Researcher: The target is the FAD assembly factor SdhE: MPAPLDIRRRQVRFRCWHRGTREMDLLLGRFADEHLVDLTEEGLGQLEALLEAPDPQLYAWYSGREPVPATYDTFVMRLFKNFRFTPPQP

The starting design is an 87-residue minibinder: MELEREFKRFIEEFTKEVKELIEYLKRGDLDPYVIELVKLMLRYKGYYERRFRNLKGDLRELRELVREMREALEELMELYEEVKRAA

Folding the sequences together gives this model.
Amino acid sequence: MPAPLDIRRRQVRFRCWHRGTREMDLLLGRFADEHLVDLTEEGLGQLEALLEAPDPQLYAWYSGREPVPATYDTFVMRLFKNFRFTPPQP
Amino acid sequence: MELEREFKRFIEEFTKEVKELIEYLKRGDLDPYVIELVKLMLRYKGYYERRFRNLKGDLRELRELVREMREALEELMELYEEVKRAA
């Protein structure tokens, strides 16, 4: 039982660190390194679903530039919005 | 160029491992973690191939691409070995 969840966490961590821009890699990767170990199976599913959204959309939700749709207004989204992140210099 | 050869070796390794996992799935064990790993590996193989094709002769960008791909492949191979042991 626990081994599949650990493999699933490792797959999600990989997705978080490999978004394709330095900014999003650091935002999502550091969030994952801070919170993934503590997520339940439900929380991990919420993060998996969130990661399917386009990164510009994720950032607009994170920054508060756009409201979070009800389908994404989950425990994990609230953790993500509260996560402190300083973008790297260009 | 040595960096270009290294890139191509990594792409060949991605392809080989994906084929092994697909053959595993064809034998009738539709492990959802193996399926998700195949999807993940194919996503990143395509991503790295597109970045390589889109280089504008910038050796700094090629060096960065190879570095990123090496790190990603190391992580994926660790994950692949865990998935294989669980299967």
């Amino acid at each position: 039982m626990p081994a599949p969840l650990d493999i699933r966490r490792r797959q999600v961590r990989f997705r978080c660190w490999h978004r394709g821009t330095r900014e999003m890699d650091l935002l999502l990767g550091r969030f994952a390194d801070e919170h993934l170990v503590d997520l339940t199976e439900e929380g991990l599913g919420q993060l998996e679903a969130l990661l399917e959204a386009p990164d510009p959309q994720l950032y607009a939700w994170y920054s508060g530039r756009e409201p979070v749709p009800a389908t994404y207004d989950t425990f994990v989204m609230r953790l993500f919005k509260n996560f402190r992140f300083t973008p790297p210099q260009p | 160029m040595e960096l270009e050869r290294e890139f191509k070796r990594f792409i060949e390794e991605f392809t080989k491992e994906v084929k092994e996992l697909i053959e595993y799935l064809k034998r009738g064990d539709l492990d959802p973690y193996v399926i998700e790993l195949v999807k993940l590996m194919l996503r990143y193989k395509g991503y790295y191939e597109r970045r390589f094709r889109n280089l504008k002769g910038d050796l700094r960008e090629l060096r960065e691409l190879v570095r990123e791909m090496r790190e990603a492949l190391e992580e994926l191979m660790e994950l692949y070995e865990e998935v294989k042991r669980a299967a």

How does it sit on the target?

Modeller: The prediction cannot place it with any confidence. All structures and binding changes here come from a computational model assessing predicted interfaces, not from measurement.

Researcher: What does A to S at position 72, in the binder's third helix, do?

Modeller: Predicted binding is essentially unchanged. S72 rests against target F14 and hydrogen bonds to target H18, but that brings no clear advantage. The starting design remains the parent, the best design so far, on which each trial builds.

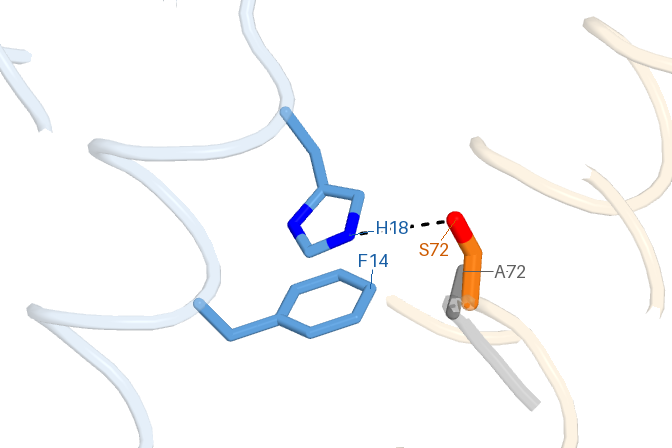
A to S at position 72, with the old side chain gray, the new one orange, and target F14 and H18 blue. Here and below, any dashes link polar atoms that lie close in one sampled model; the text follows the consensus of the predictions, so the two can differ.

Researcher: And L to Y at position 76, on the same helix?

Modeller: That variant is predicted to bind more weakly and is dropped. Neither it nor the parent has a reliable placement, so contacts cannot explain the difference.

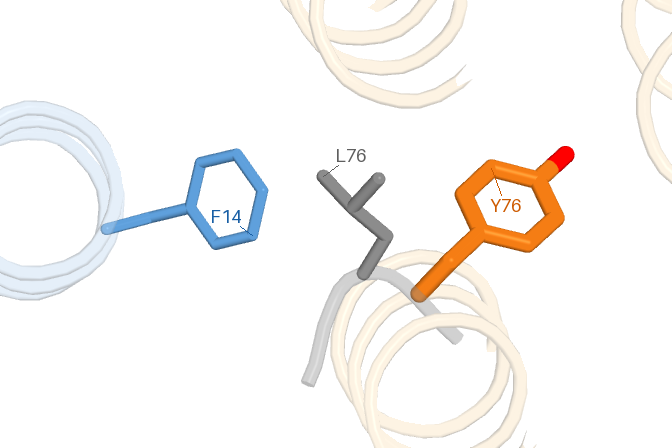
L to Y at position 76, with target F14.

Researcher: What about Y to L at position 33, in the second helix?

Modeller: It is predicted to bind more tightly. Where the parent had no settled position, L33 now nestles against target P4, I7 and R8 and makes a backbone hydrogen bond to target Q11. A compact, nonpolar side chain may fit this patch better than tyrosine's ring. This becomes the parent.

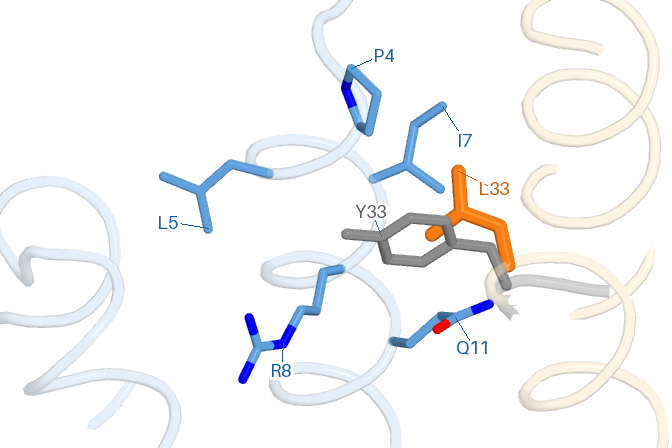
Y to L at position 33, with target P4, I7, R8 and Q11.

Researcher: Suppose that helix takes E to Q at position 36, L to Q at position 37 and Y to R at position 48.

Modeller: The design is then predicted to bind far more weakly. In the parent, E36 and L37 only graze target Q11, and Y48 grazes target H18. Light as those contacts are, the variant cannot be placed reliably. No single mutation can be blamed, and none is kept.

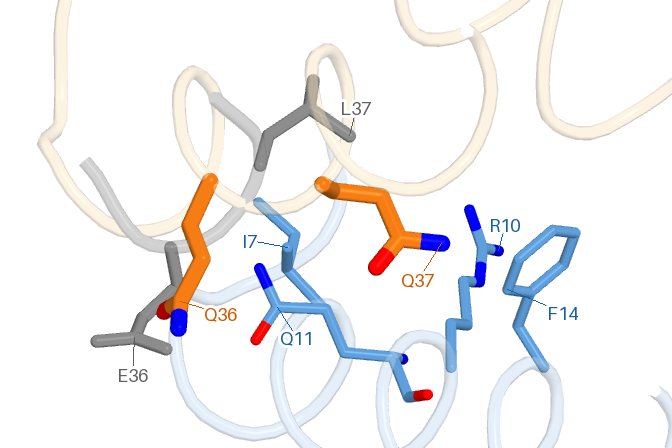
L to Q at position 37 and E to Q at position 36, with target I7, R10, Q11 and F14.

Researcher: How about L to F at position 33, L to Q at position 40 and Y to R at position 48?

Modeller: This set is also predicted to bind far more weakly, so the parent stands. It alters the L33 patch, replaces the second-helix leucine lying against target F14 and R15, and puts a positive charge where Y48 skimmed target H18. Any of these might explain why no dependable arrangement emerges.

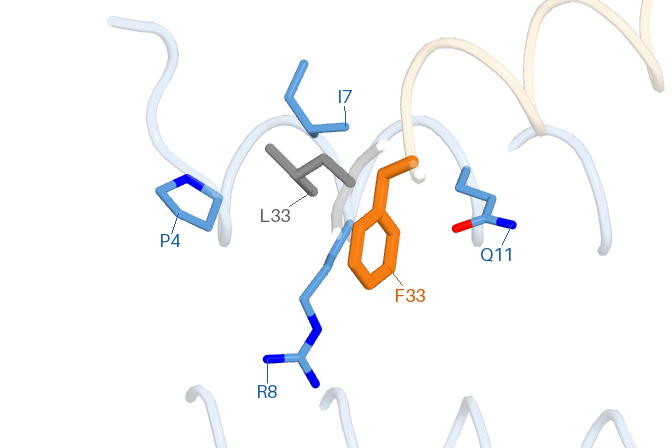
L to F at position 33, with target P4, I7, R8 and Q11.

Researcher: What happens with E to G at position 82, in the third helix?

Modeller: The binder is predicted to hold on far more weakly. E82 forms a salt bridge with target R10, whereas the glycine variant has no clear docking position. Glycine removes the charge and tends to destabilize helices, and either could matter. E82 stays.

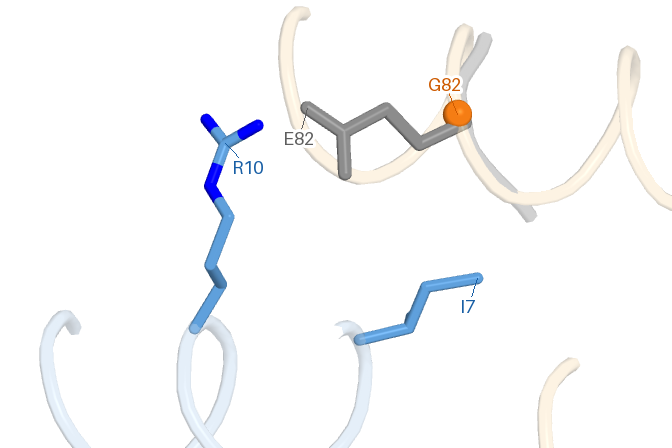
E to G at position 82, laid onto the parent's pose, with target I7 and R10.

Researcher: And Y to F at position 44, in the second helix?

Modeller: It is predicted to bind more weakly, and is set aside. Y44 lies against target F14 and H18 and hydrogen bonds to the backbone of that histidine. Phenylalanine keeps the ring, yet the placement becomes uncertain, suggesting that the hydroxyl helps in this parent.

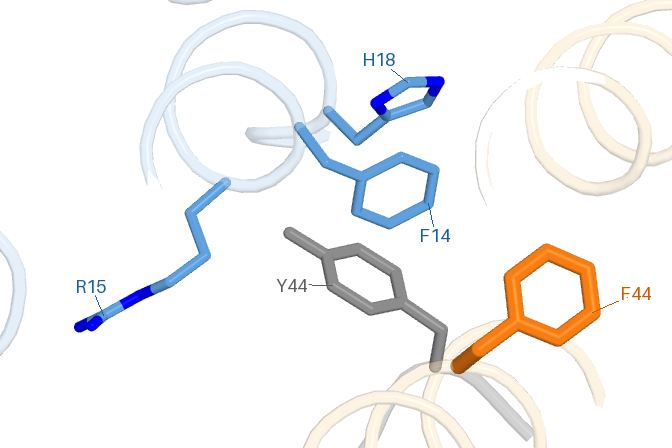
Y to F at position 44, overlaid on the parent's pose, with target F14, R15 and H18.

Researcher: What about E to Y at position 75, in the third helix?

Modeller: Predicted binding is far weaker. E75 pairs with the positive charge of target R13 while leaning on target F14. Tyrosine cannot make that salt bridge, and its bulk may fit poorly. No trustworthy pose results, and E75 is retained.

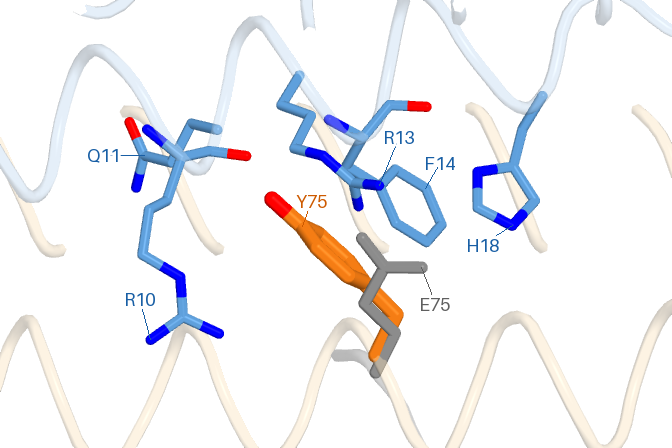
E to Y at position 75, laid onto the parent's pose, with target R10, R13, F14 and H18.

Researcher: What comes of L to I at position 25, L to N at position 40 and A to H at position 86?

Modeller: This design is predicted to bind far more tightly and becomes the parent. L40 lay against target F14 and R15. N40 keeps the F14 contact and hydrogen bonds to both the side chain and backbone of target Q11, as suits an amide that can donate and accept. In the third helix, A86 only brushed target I7, while H86 sits against target P4 and I7. Position 25, in the first helix, makes no lasting target contact either way.

Elsewhere, binder E36 gains packing against target Q11, binder L37 gains a backbone hydrogen bond to it, and binder R43 meets target R15. Binder Y44 loses its hold on target H18. The network around Q11 plausibly contributes, but this trial does not separate the mutations.

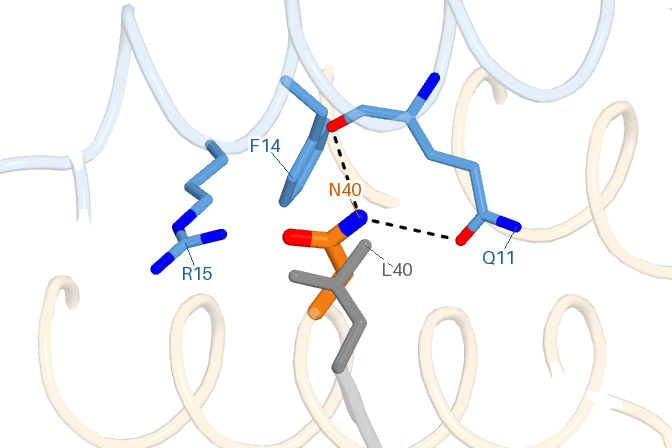
L to N at position 40, with target Q11, F14 and R15.

Researcher: And E to G at position 36, Y to W at position 44 and A to K at position 87?

Modeller: The combination is predicted to bind far more weakly and is discarded. G36 hardly reaches target Q11, which also loses a hydrogen bond each from binder L37 and N40. W44 rests on target F14 as tyrosine did, and position 87, at the binder's tail, has no stable contact before or after. Binder K39 gains a salt bridge with target E52, but binder R43 approaches the like charge of target R19. The looser grip on Q11 is one possible cause.

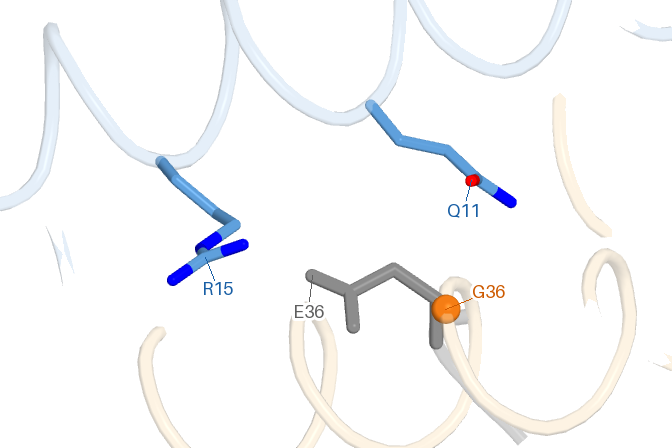
E to G at position 36, with target Q11 and R15.

Researcher: What does Y to F at position 48 do alone?

Modeller: The variant is predicted to bind far more weakly, so Y48 stays. The faint contact with target H18 disappears, and binder Y47 stops packing against target D25. Meanwhile, binder R43 gains a salt bridge with target E52, and binder Y44 meets target H18. The hydroxyl may help position its neighbours, but these shifts do not readily explain so large a loss.

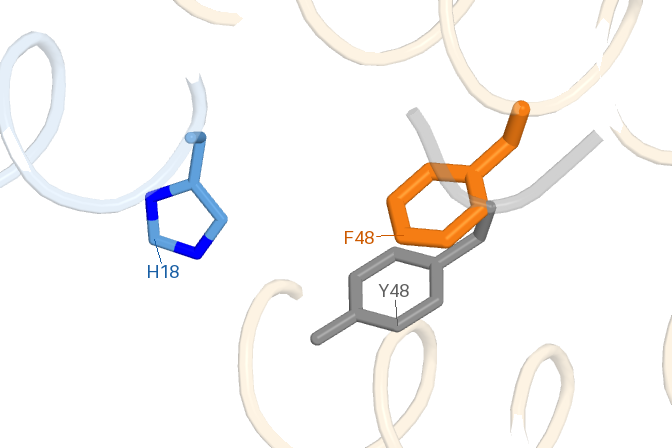
Y to F at position 48, with target H18.

Researcher: And N to D at position 40?

Modeller: Far weaker binding is predicted. The parent's hydrogen bonds to target Q11 and contact with target F14 give way to an unresolved placement. Aspartate is about the same size as asparagine, but it is charged and its side chain lacks a hydrogen bond donor, so the neutral amide appears important. N40 is kept.

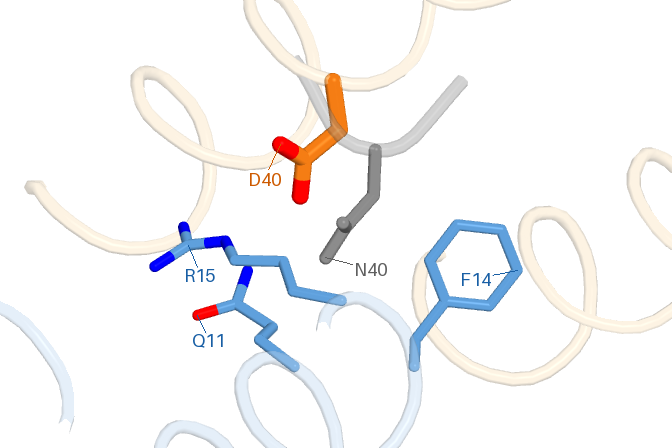
N to D at position 40, with target Q11, F14 and R15.

Researcher: How about L to H at position 33, Y to V at position 47 and Y to R at position 48, all in the second helix?

Modeller: That design is predicted to bind far more weakly, leaving the parent in place. L33 covered target I7 and R8, Y48 skimmed target H18, and Y47 lay across target H18, G20 and D25, hydrogen bonding to the aspartate. The variant has no convincing pose. Histidine's polarity, valine's short reach or arginine's charge could each be responsible.

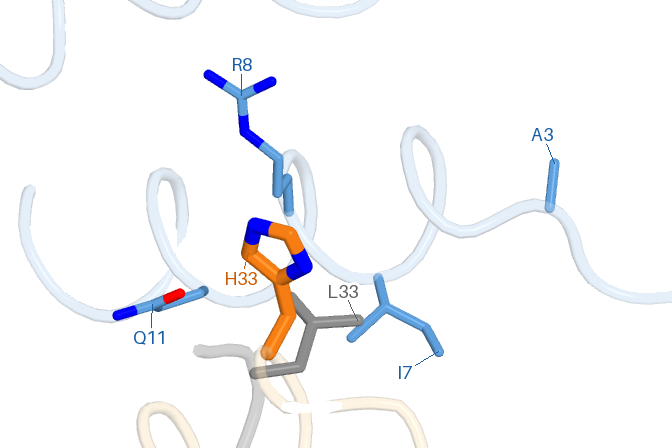
L to H at position 33, with target A3, I7, R8 and Q11.

Researcher: What about L to F at position 37, Y to E at position 47 and A to Y at position 72?

Modeller: Again the binder is predicted to bind far more weakly, and nothing carries forward. Its placement is uncertain, so the only clues are the old contacts. Glutamate replacing Y47 might repel target D25. Large rings might also crowd the sites where L37 bonded to target Q11 and A72 brushed target F14 and H18.

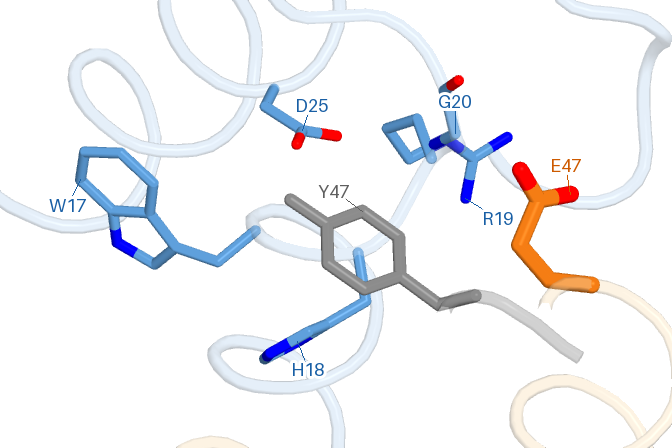
Y to E at position 47, with target H18, R19, G20 and D25.

Researcher: And L to A at position 37, N to M at position 40 and Y to F at position 44?

Modeller: Binding is predicted to be far weaker, so the parent is unchanged. L37 and N40 hydrogen bonded to target Q11 and Y44 leaned on target F14, but the variant finds no definite seat. Methionine cannot reproduce asparagine's hydrogen bonding, which fits the aspartate result, though the other mutations may share the blame.

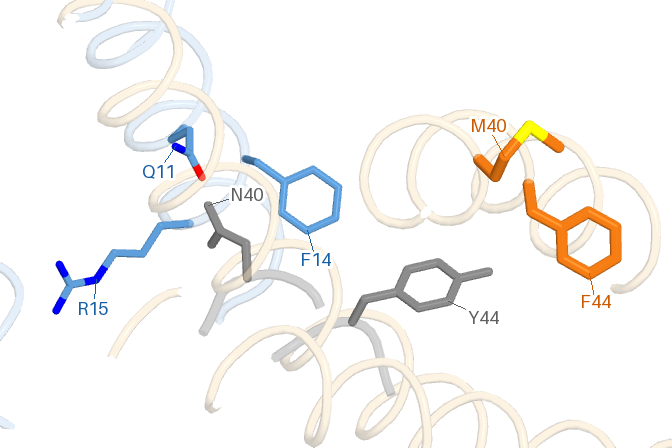
N to M at position 40 and Y to F at position 44, overlaid on the parent's pose, with target Q11, F14 and R15.

Researcher: What does A to D at position 72 do?

Modeller: It is predicted to bind more tightly and is kept. A72 only brushed target F14 and H18, whereas D72 presses against that histidine and hydrogen bonds to it, although binder L79 loses its packing against target Q11. Serine also bonded to H18 without a gain, so the benefit may depend on the carboxylate or on the different parent.

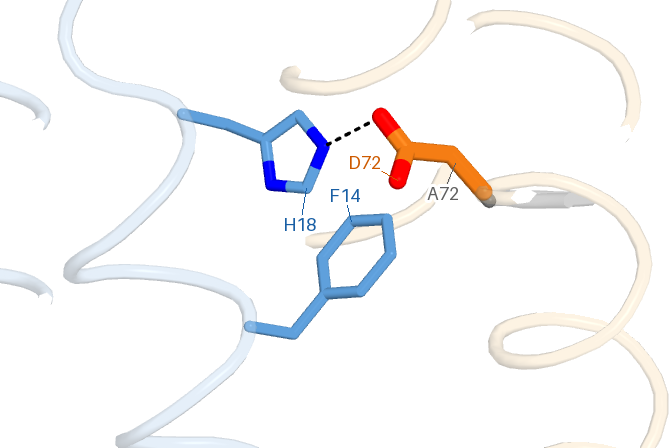
A to D at position 72, with target F14 and H18.

Researcher: Which design is best overall?

Modeller: That one, which has a confidently modelled interface and is predicted to bind far more tightly than the start. It carries L to I at position 25, Y to L at position 33, L to N at position 40, A to D at position 72 and A to H at position 86.

Its sequence is: MELEREFKRFIEEFTKEVKELIEYIKRGDLDPLVIELVKNMLRYKGYYERRFRNLKGDLRELRELVREMREDLEELMELYEEVKRHA

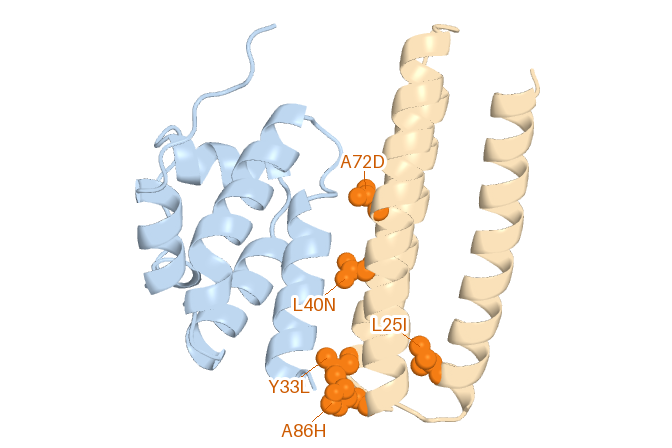
The final complex, with the target pale blue, the binder pale orange and side chains that differ from the start as orange spheres.

Researcher: So what does this target want from a binder?

Modeller: The predictions favor two helices that cover target F14 and hydrogen bond to target Q11 and H18. On the binder's second helix, that means leucine at 33 against target P4, I7 and R8, and a short neutral amide at 40 for target Q11, supported by binder E36 and L37. Tyrosines suit 44, 47 and 48, with Y44 on target F14 and Y47 reaching target H18 and D25.

On the third helix, they favor acidic side chains: D72 for target H18, E75 for target R13, and E82, which ends up against target I7 while binder E78 pairs with target R10. Binder L76 and L79 supply nonpolar cover for target F14, and binder H86 meets target P4 and I7.

The predictions argue against aspartate at 40, glycine at 82, tyrosine at 33, 75 or 76, and removing the hydroxyl at 44 or 48. Replacing binder E36, L37 or Y47 also looks risky, though that evidence comes only from combined mutations.